Scientist: The target is a heavy metal-binding domain-containing protein from Pseudomonadota: MNIITADTLPNNMRIKEIHGIIETTYPIEISKKGFIRGLVERNKNEHQEAYDNFVNSAKELGNGNTIYGVKISTAIGSFSNGTYLYITYYGTIATTEIIE

The starting antibody Fv, numbered sequentially along each chain, with H: and L: distinguishing its residues from the target's, is: VH: EVQLLESGGGLVQPGGSLRLSCAASGFTFSNHAMNWVRQAPGKGLEWVSSINSIGSSTYYADSVKGRFTISRDNSKNTLYLQMNSLRAEDTAVYYCAGIVFEEPGWVWGQGTTVTVSS VL: DIQMTQSPSSLSASVGDRVTITCRSSQRIYKQLNWYQQKPGKAPKLLIFVAKSLQSGVPSRFRGSGSETDFTLTISGLQPEDSATYYCQQAYYILLTFGGGTKVEIK

Predicted starting complex, target first:
Amino acid sequence: MNIITADTLPNNMRIKEIHGIIETTYPIEISKKGFIRGLVERNKNEHQEAYDNFVNSAKELGNGNTIYGVKISTAIGSFSNGTYLYITYYGTIATTEIIE
Amino acid sequence: EVQLLESGGGLVQPGGSLRLSCAASGFTFSNHAMNWVRQAPGKGLEWVSSINSIGSSTYYADSVKGRFTISRDNSKNTLYLQMNSLRAEDTAVYYCAGIVFEEPGWVWGQGTTVTVSS
Amino acid sequence: DIQMTQSPSSLSASVGDRVTITCRSSQRIYKQLNWYQQKPGKAPKLLIFVAKSLQSGVPSRFRGSGSETDFTLTISGLQPEDSATYYCQQAYYILLTFGGGTKVEIK
Repeated sequence: MNIITADTLPNNMRIKEIHGIIETTYPIEISKKGFIRGLVERNKNEHQEAYDNFVNSAKELGNGNTIYGVKISTAIGSFSNGTYLYITYYGTIATTEIIE
Repeated sequence: EVQLLESGGGLVQPGGSLRLSCAASGFTFSNHAMNWVRQAPGKGLEWVSSINSIGSSTYYADSVKGRFTISRDNSKNTLYLQMNSLRAEDTAVYYCAGIVFEEPGWVWGQGTTVTVSS
Repeated sequence: DIQMTQSPSSLSASVGDRVTITCRSSQRIYKQLNWYQQKPGKAPKLLIFVAKSLQSGVPSRFRGSGSETDFTLTISGLQPEDSATYYCQQAYYILLTFGGGTKVEIK
């Protein structure tokens, strides 16, 4: 799976088919109480988990080999039982090929 | 006061069509992906379809692909499910549901009943 | 395709008992598993969000645990109002799936 943040492809690649936008939102509990514990937990690659969720969801769909124009958005939910970070990834899923 | 209110269920013959609606209120609808989940009588929960926040990507369970179409109108805060070529096994209570940032976890509507019978 | 295997399919227990329901995913889902309670004729009610986080208004006798592939819902001190069907749901992959459900009955 090729993952590209740029809005355009390298010159040696072209789009065979665009399959649409893929979007995933990954909730992370960042603290319930004791903000020190929350800081320790945020060092456990939670951002990598959100990224992997995005890539694995694209693989689950099985209709493309590339995601390009990747963007990230975040939102905070503060509730009586804890604070959550919502990480949203989105990009264009496509089938691309190398041009010779 | 996050609310999801389904409507449009009813009795329909096999091969027929129905359109379900889900009216959303109490949150910014356009920020959230939405889902349809169904439950046949006496059975468990089955995911049916999902749509992303802006309506540009849709996903379907294999059991409904090609027959059902999920859509949304963010200007009306409404989610839709167009159900075509209905079969007896589509008989279920249909719920709209999803994560909203205004409440922890998932929010569910009360459901609307679809009965497919001769 | 993610399979969610929930067990047992049913159980019968007395008020005050500790009951345990398990849910296993066929692939790694980290902590992205939710637990629901459903009473007859009602919509599912979220109990536990992201494996362990208790939803607001849910009694503390409910506890979620686990991560990766193996998850547990525990009810410590079962009450009559806990008679319901319980479902797990993975929310890691875009194509969502539910466990088969566990019917909890009071003796």

Colleague: Every structure and outcome here is computed, with nothing measured in a lab.

Scientist: What does L:Phe49Leu + L:Leu54Phe do?

Colleague: It is predicted to weaken binding. Framework residue L:Phe49 rests against Pro27 and Tyr84, while the backbone of L:Leu54, in CDR-L2, hydrogen-bonds to Asn81. The mutant cannot be placed reliably. Lost aromatic packing may be why, but neither replacement is isolated.

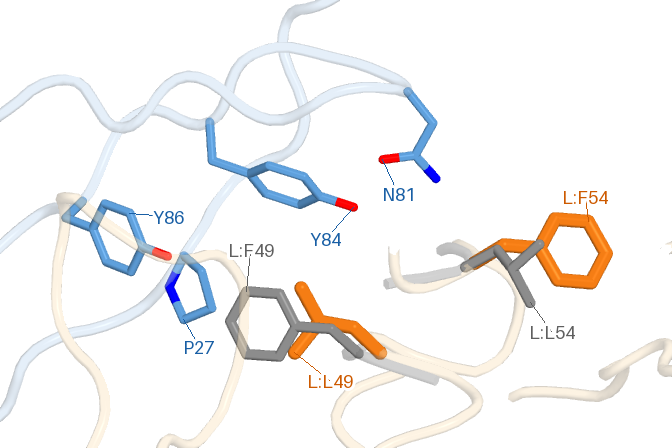
L:Phe49Leu + L:Leu54Phe near Pro27, Asn81 and Tyr84, with old side chains gray, new ones orange and target residues blue. Dashes in these pictures mark polar contacts in a single prediction; some don't hold up in repeat predictions, and the text doesn't count them.

Scientist: And H:Phe101Lys + H:Glu102Ile, in CDR-H3?

Colleague: That pair is expected to hurt. H:Ile102 gains contacts with Gly77, Phe79 and Tyr86, but the lysine gives up the ring's packing against Ala75 and Tyr86. Neighboring loop contacts and a hydrogen bond from H:Ser53 to Glu23 also go, apparently outweighing the gain.

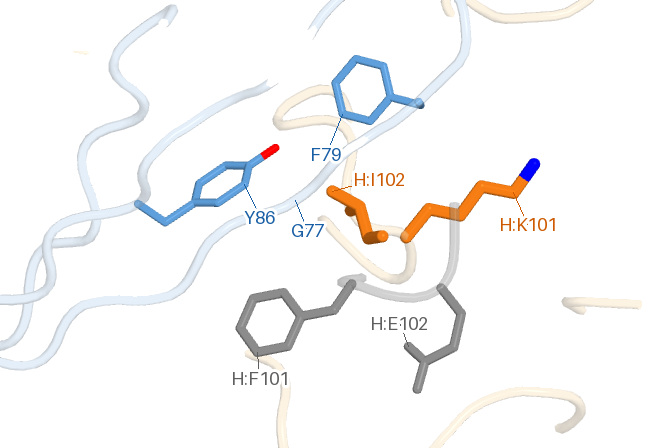
H:Phe101Lys + H:Glu102Ile near Gly77, Phe79 and Tyr86, with the old binder laid onto the new pose.

Scientist: How about H:Ser53Asn + H:Tyr59Phe, in CDR-H2?

Colleague: This mutant is far less likely to bind, by the model. H:Ser53 hydrogen-bonds to Glu23 through both backbone and side chain, and H:Tyr59 lies against Leu61. Either lost hydroxyl could matter, but there is no dependable structure to show which.

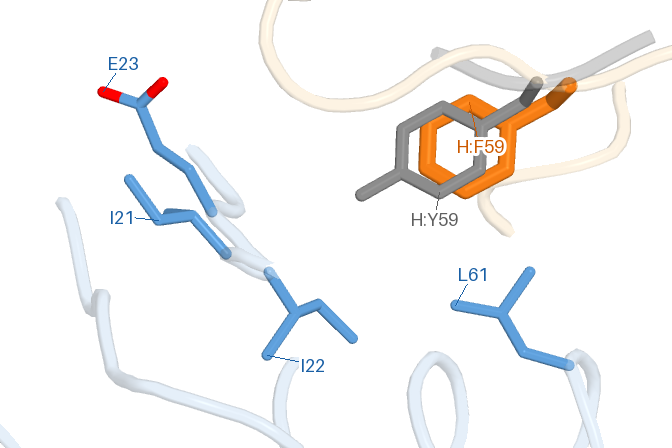
H:Tyr59Phe with Ile21, Glu23 and Leu61.

Scientist: What about H:Glu103Met + L:Tyr93His?

Colleague: Predicted binding is about the same, so the starting design remains the current lead. Either side chain at H:103 only grazes Phe79 and Tyr86. In CDR-L3, histidine keeps tyrosine's contacts with Asn56 and Glu60 on the target's helix. Added CDR-H3 packing may offset lost backbone hydrogen bonds to Glu60.

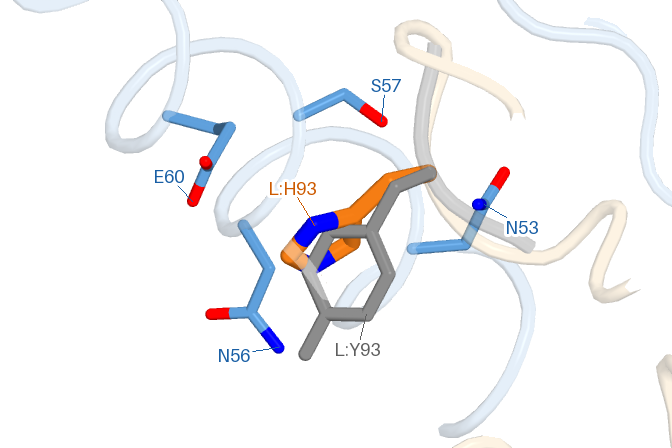
L:Tyr93His beside Asn56 and Glu60.

Scientist: And H:Phe101Leu + L:Val50Pro?

Colleague: Together they are predicted to impair binding. The original residues meet Ala75 and Tyr86, and Pro27, respectively, while the mutant's placement is uncertain. Leucine may cover the strands less well, or proline may distort CDR-L2.

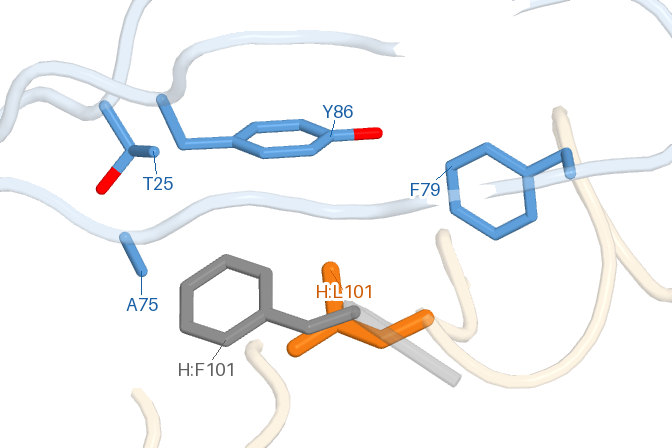
H:Phe101Leu near Thr25, Ala75 and Tyr86.

Scientist: What happens with H:Phe101Gln + L:Gln55Leu?

Colleague: Expected binding hardly moves, and the pair is not kept. Glutamine loses Ala75 but still leans on Tyr86, suggesting that a ring is not essential here. L:55, in CDR-L2, just brushes Asn81 before and after.

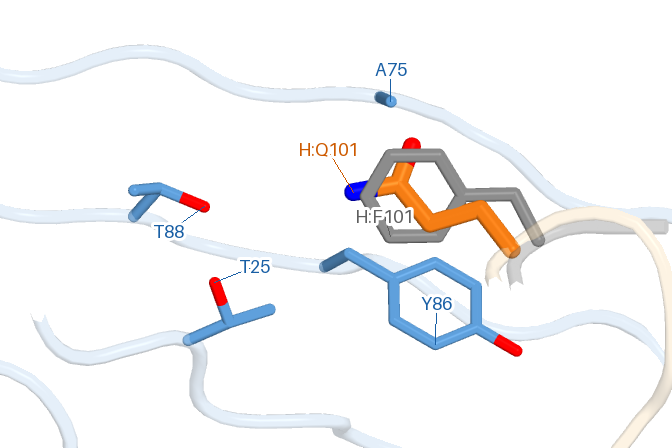
H:Phe101Gln near Ala75 and Tyr86.

Scientist: And L:Lys31Asn + L:Gln55Leu?

Colleague: This is predicted to improve binding and becomes the current lead. In CDR-L1, L:Lys31 has no stable partner, whereas asparagine lightly touches Tyr26 and Glu49. L:55 stays at the edge of Asn81, and L:Leu95 loses contact with Leu61. These small shifts do not explain the gain.

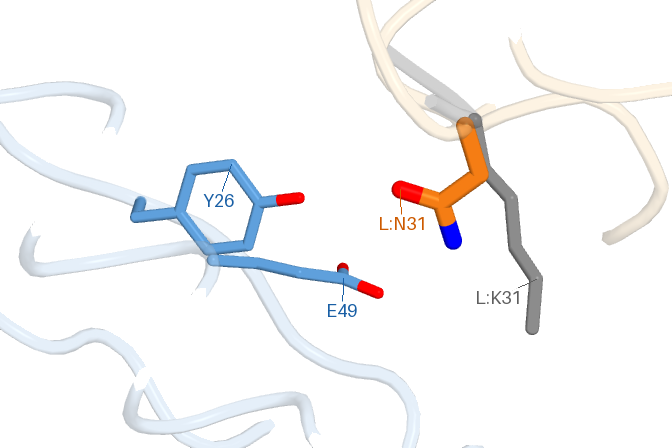
L:Lys31Asn with Tyr26 and Glu49.

Scientist: What does H:Asn52Gly do?

Colleague: It leaves predicted binding essentially unchanged and is not carried forward. Removing this CDR-H2 side chain sacrifices most of its contact with Glu23, while H:Phe101 picks up Thr25. The asparagine seems dispensable.

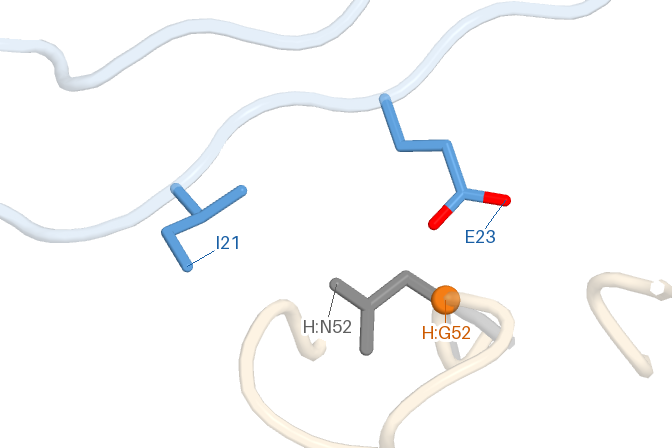
H:Asn52Gly near Ile21 and Glu23.

Scientist: How does L:Tyr30Lys + L:Tyr93Phe + L:Ile94Leu fare?

Colleague: It is more likely to bind, by the model, and takes over as the current lead. L:Lys30 gives up tyrosine's contacts with Glu49 and Asp52, and L:Phe93 retains Asn56 and Glu60. L:Leu94 keeps Ile22, Thr24 and Ser57 and adds Leu61, though the loop loses backbone hydrogen bonds to Glu60. Leucine may fit this partly hydrophobic patch between strand and helix better, but no single replacement can be credited.

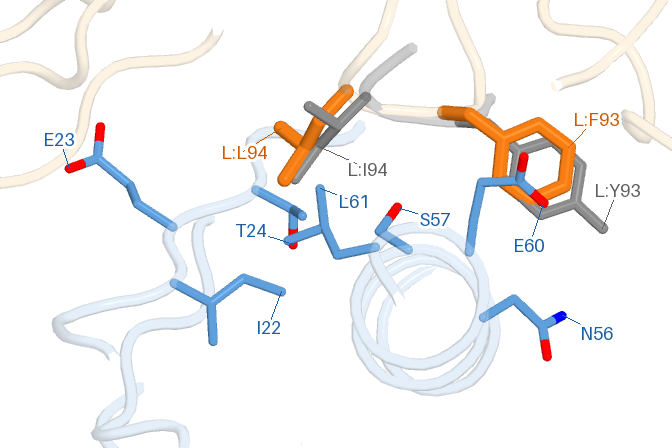
L:Tyr93Phe + L:Ile94Leu with Ile22, Thr24, Asn56, Glu60 and Leu61.

Scientist: And H:Pro104Leu, in CDR-H3?

Colleague: It is predicted to diminish binding sharply. Leucine keeps proline's contact with Phe79 and even reaches Tyr84, but H:Ile99 leaves Tyr86 and L:Gln32 loses its hydrogen bond to the Pro27 backbone. Proline's rigidity probably holds the loop in a shape that supports those neighbors.

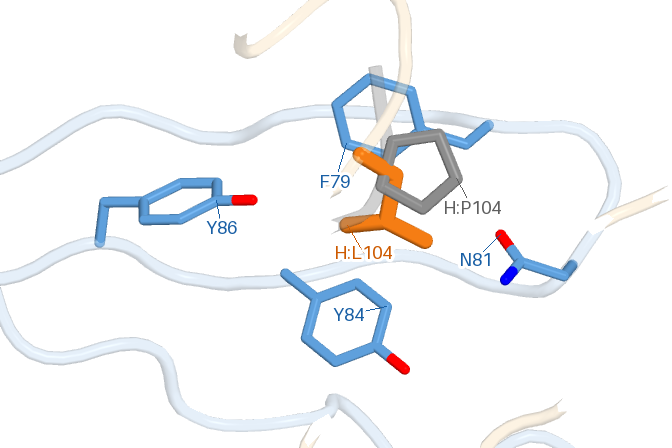
H:Pro104Leu near Phe79, Tyr84 and Tyr86.

Scientist: What about H:Ile54Thr + L:Ser53Ala?

Colleague: The model expects them to hurt. In CDR-H2, threonine loses a faint contact with Ile21. In CDR-L2, alanine sits against Tyr84 but lacks the hydroxyl that bonds to Glu29, plausibly the greater loss.

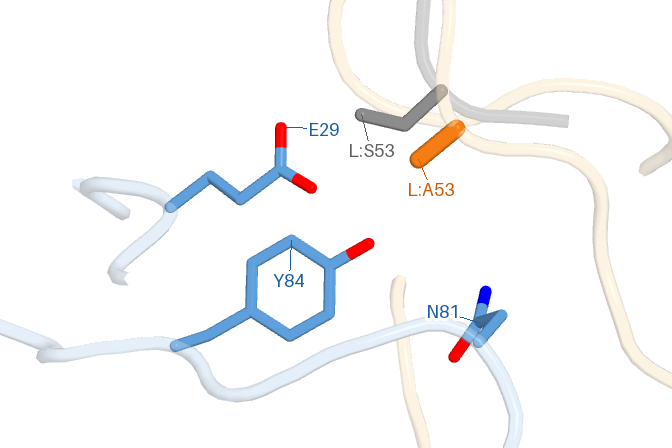
L:Ser53Ala with Glu29 and Tyr84.

Scientist: And L:Ser53Arg + L:Tyr92Thr?

Colleague: Binding is predicted to weaken greatly, with no trustworthy arrangement of the complex. In CDR-L3, L:Tyr92 spans Tyr26, Asn53 and Asn56 and hydrogen-bonds to the helix. Threonine is probably too short to do all that, and arginine may be too bulky for serine's place beside Glu29 despite its favorable charge.

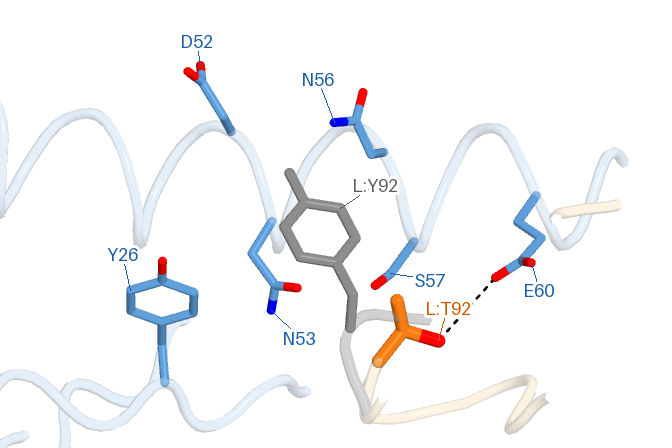
L:Tyr92Thr near Tyr26, Asn53 and Asn56.

Scientist: What comes of L:Leu54Tyr + L:Leu94Asp?

Colleague: This mutant is much less likely to bind, by the model, and its position is unresolved. Aspartate would put a charge where L:Leu94 meets Ile22 and Leu61. Tyrosine might also disturb the backbone bond from L:54 to Asn81.

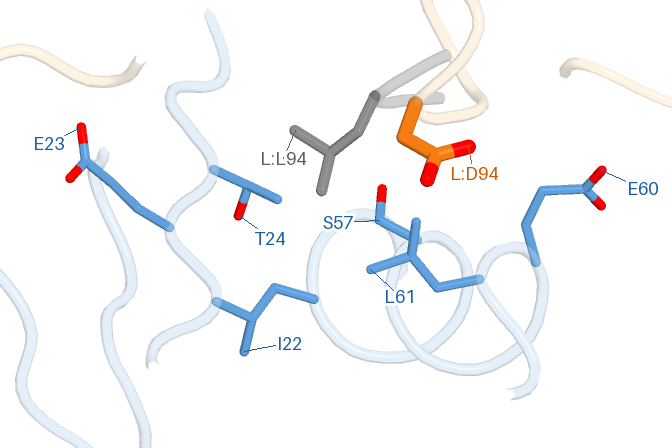
L:Leu94Asp near Ile22, Glu60 and Leu61, with the mutant laid onto the earlier design's pose.

Scientist: And L:Leu94Glu alone?

Colleague: It is predicted to impair binding severely, again without a reliable structure. Here the position is isolated. A carboxylate in leucine's place would likely have to shed water against Ile22 and Leu61, and could also repel nearby Glu60.

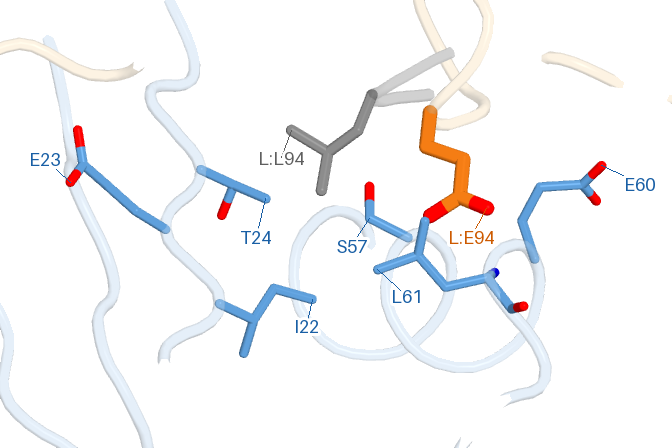
L:Leu94Glu near Ile22, Glu60 and Leu61, with the mutant laid onto the earlier design's pose.

Scientist: How about H:Pro104Met + L:Phe93His?

Colleague: They are expected to hurt badly. The model cannot say what becomes of proline's contact with Phe79, or the ring's with Asn56 and Glu60. The result for H:Pro104Leu makes losing proline the main suspect, though histidine may contribute.

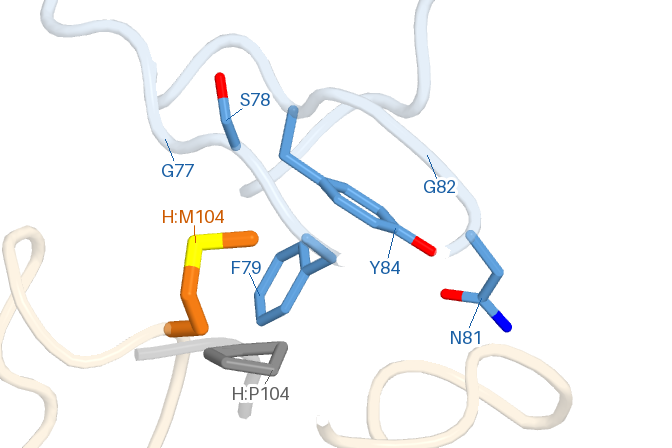
H:Pro104Met near Phe79 and Tyr84.

Scientist: What does H:Ile99Met + L:Phe93His do?

Colleague: Predicted binding stays about level, so the current lead stands. In CDR-H3, methionine adds Thr25 to isoleucine's contacts with Pro27 and Tyr86. Histidine keeps Glu60, but both it and L:Tyr92 stop packing against Asn56.

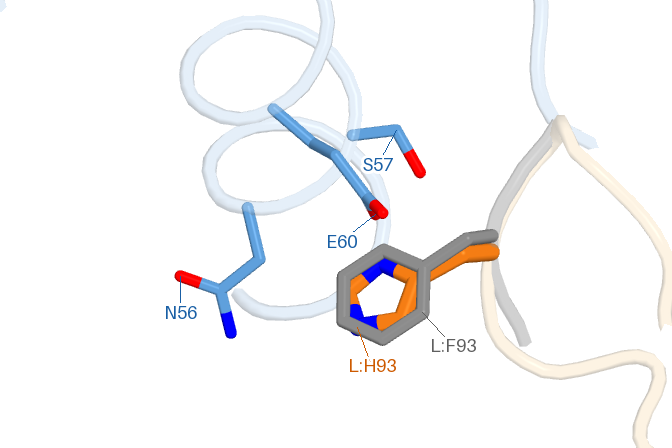
L:Phe93His beside Asn56 and Glu60.

Scientist: And H:Ile99Met alone?

Colleague: It is predicted to strengthen binding and becomes the current lead. The longer, flexible side chain reaches Thr25 while holding Pro27 and Tyr86, probably filling the space over these strands more fully. That suggests L:Phe93His cancels its benefit in the paired mutant.

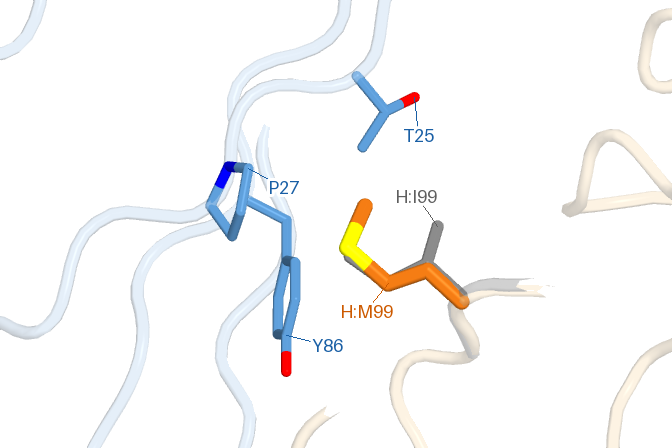
H:Ile99Met with Thr25, Pro27 and Tyr86.

Scientist: Which design is best overall?

Colleague: The one carrying H:Ile99Met + L:Tyr30Lys + L:Lys31Asn + L:Gln55Leu + L:Tyr93Phe + L:Ile94Leu, which by the model is far more likely to bind than the start. Its sequence is: VH: EVQLLESGGGLVQPGGSLRLSCAASGFTFSNHAMNWVRQAPGKGLEWVSSINSIGSSTYYADSVKGRFTISRDNSKNTLYLQMNSLRAEDTAVYYCAGMVFEEPGWVWGQGTTVTVSS VL: DIQMTQSPSSLSASVGDRVTITCRSSQRIKNQLNWYQQKPGKAPKLLIFVAKSLLSGVPSRFRGSGSETDFTLTISGLQPEDSATYYCQQAYFLLLTFGGGTKVEIK

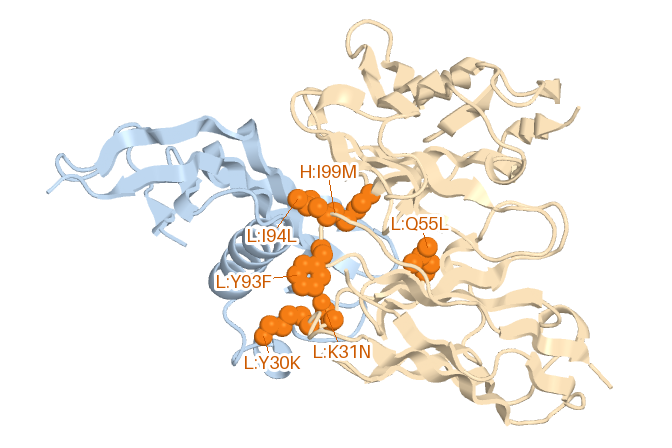
The final complex, with the target pale blue, the binder pale orange and side chains that differ from the start as orange spheres.

Scientist: So what does this target want from a binder?

Colleague: Over its strands, the predictions favor methionine at H:99 against Thr25, Pro27 and Tyr86, and proline at H:104 beside Phe79. Between strand and helix, they favor a hydrophobic residue such as leucine at L:94. Single replacements support those choices.

Combined replacements suggest, less firmly, keeping aromatics at L:49 against Pro27 and Tyr84, at H:59 against Leu61, and at L:92 and L:93 along the helix. They also favor serines at H:53 and L:53 to hydrogen-bond with Glu23 and Glu29, and a residue at H:101 that still reaches Tyr86. Above all, the predictions argue against an acidic side chain at L:94, and against trading H:Pro104 for a larger, flexible residue, even one that touches more of the target.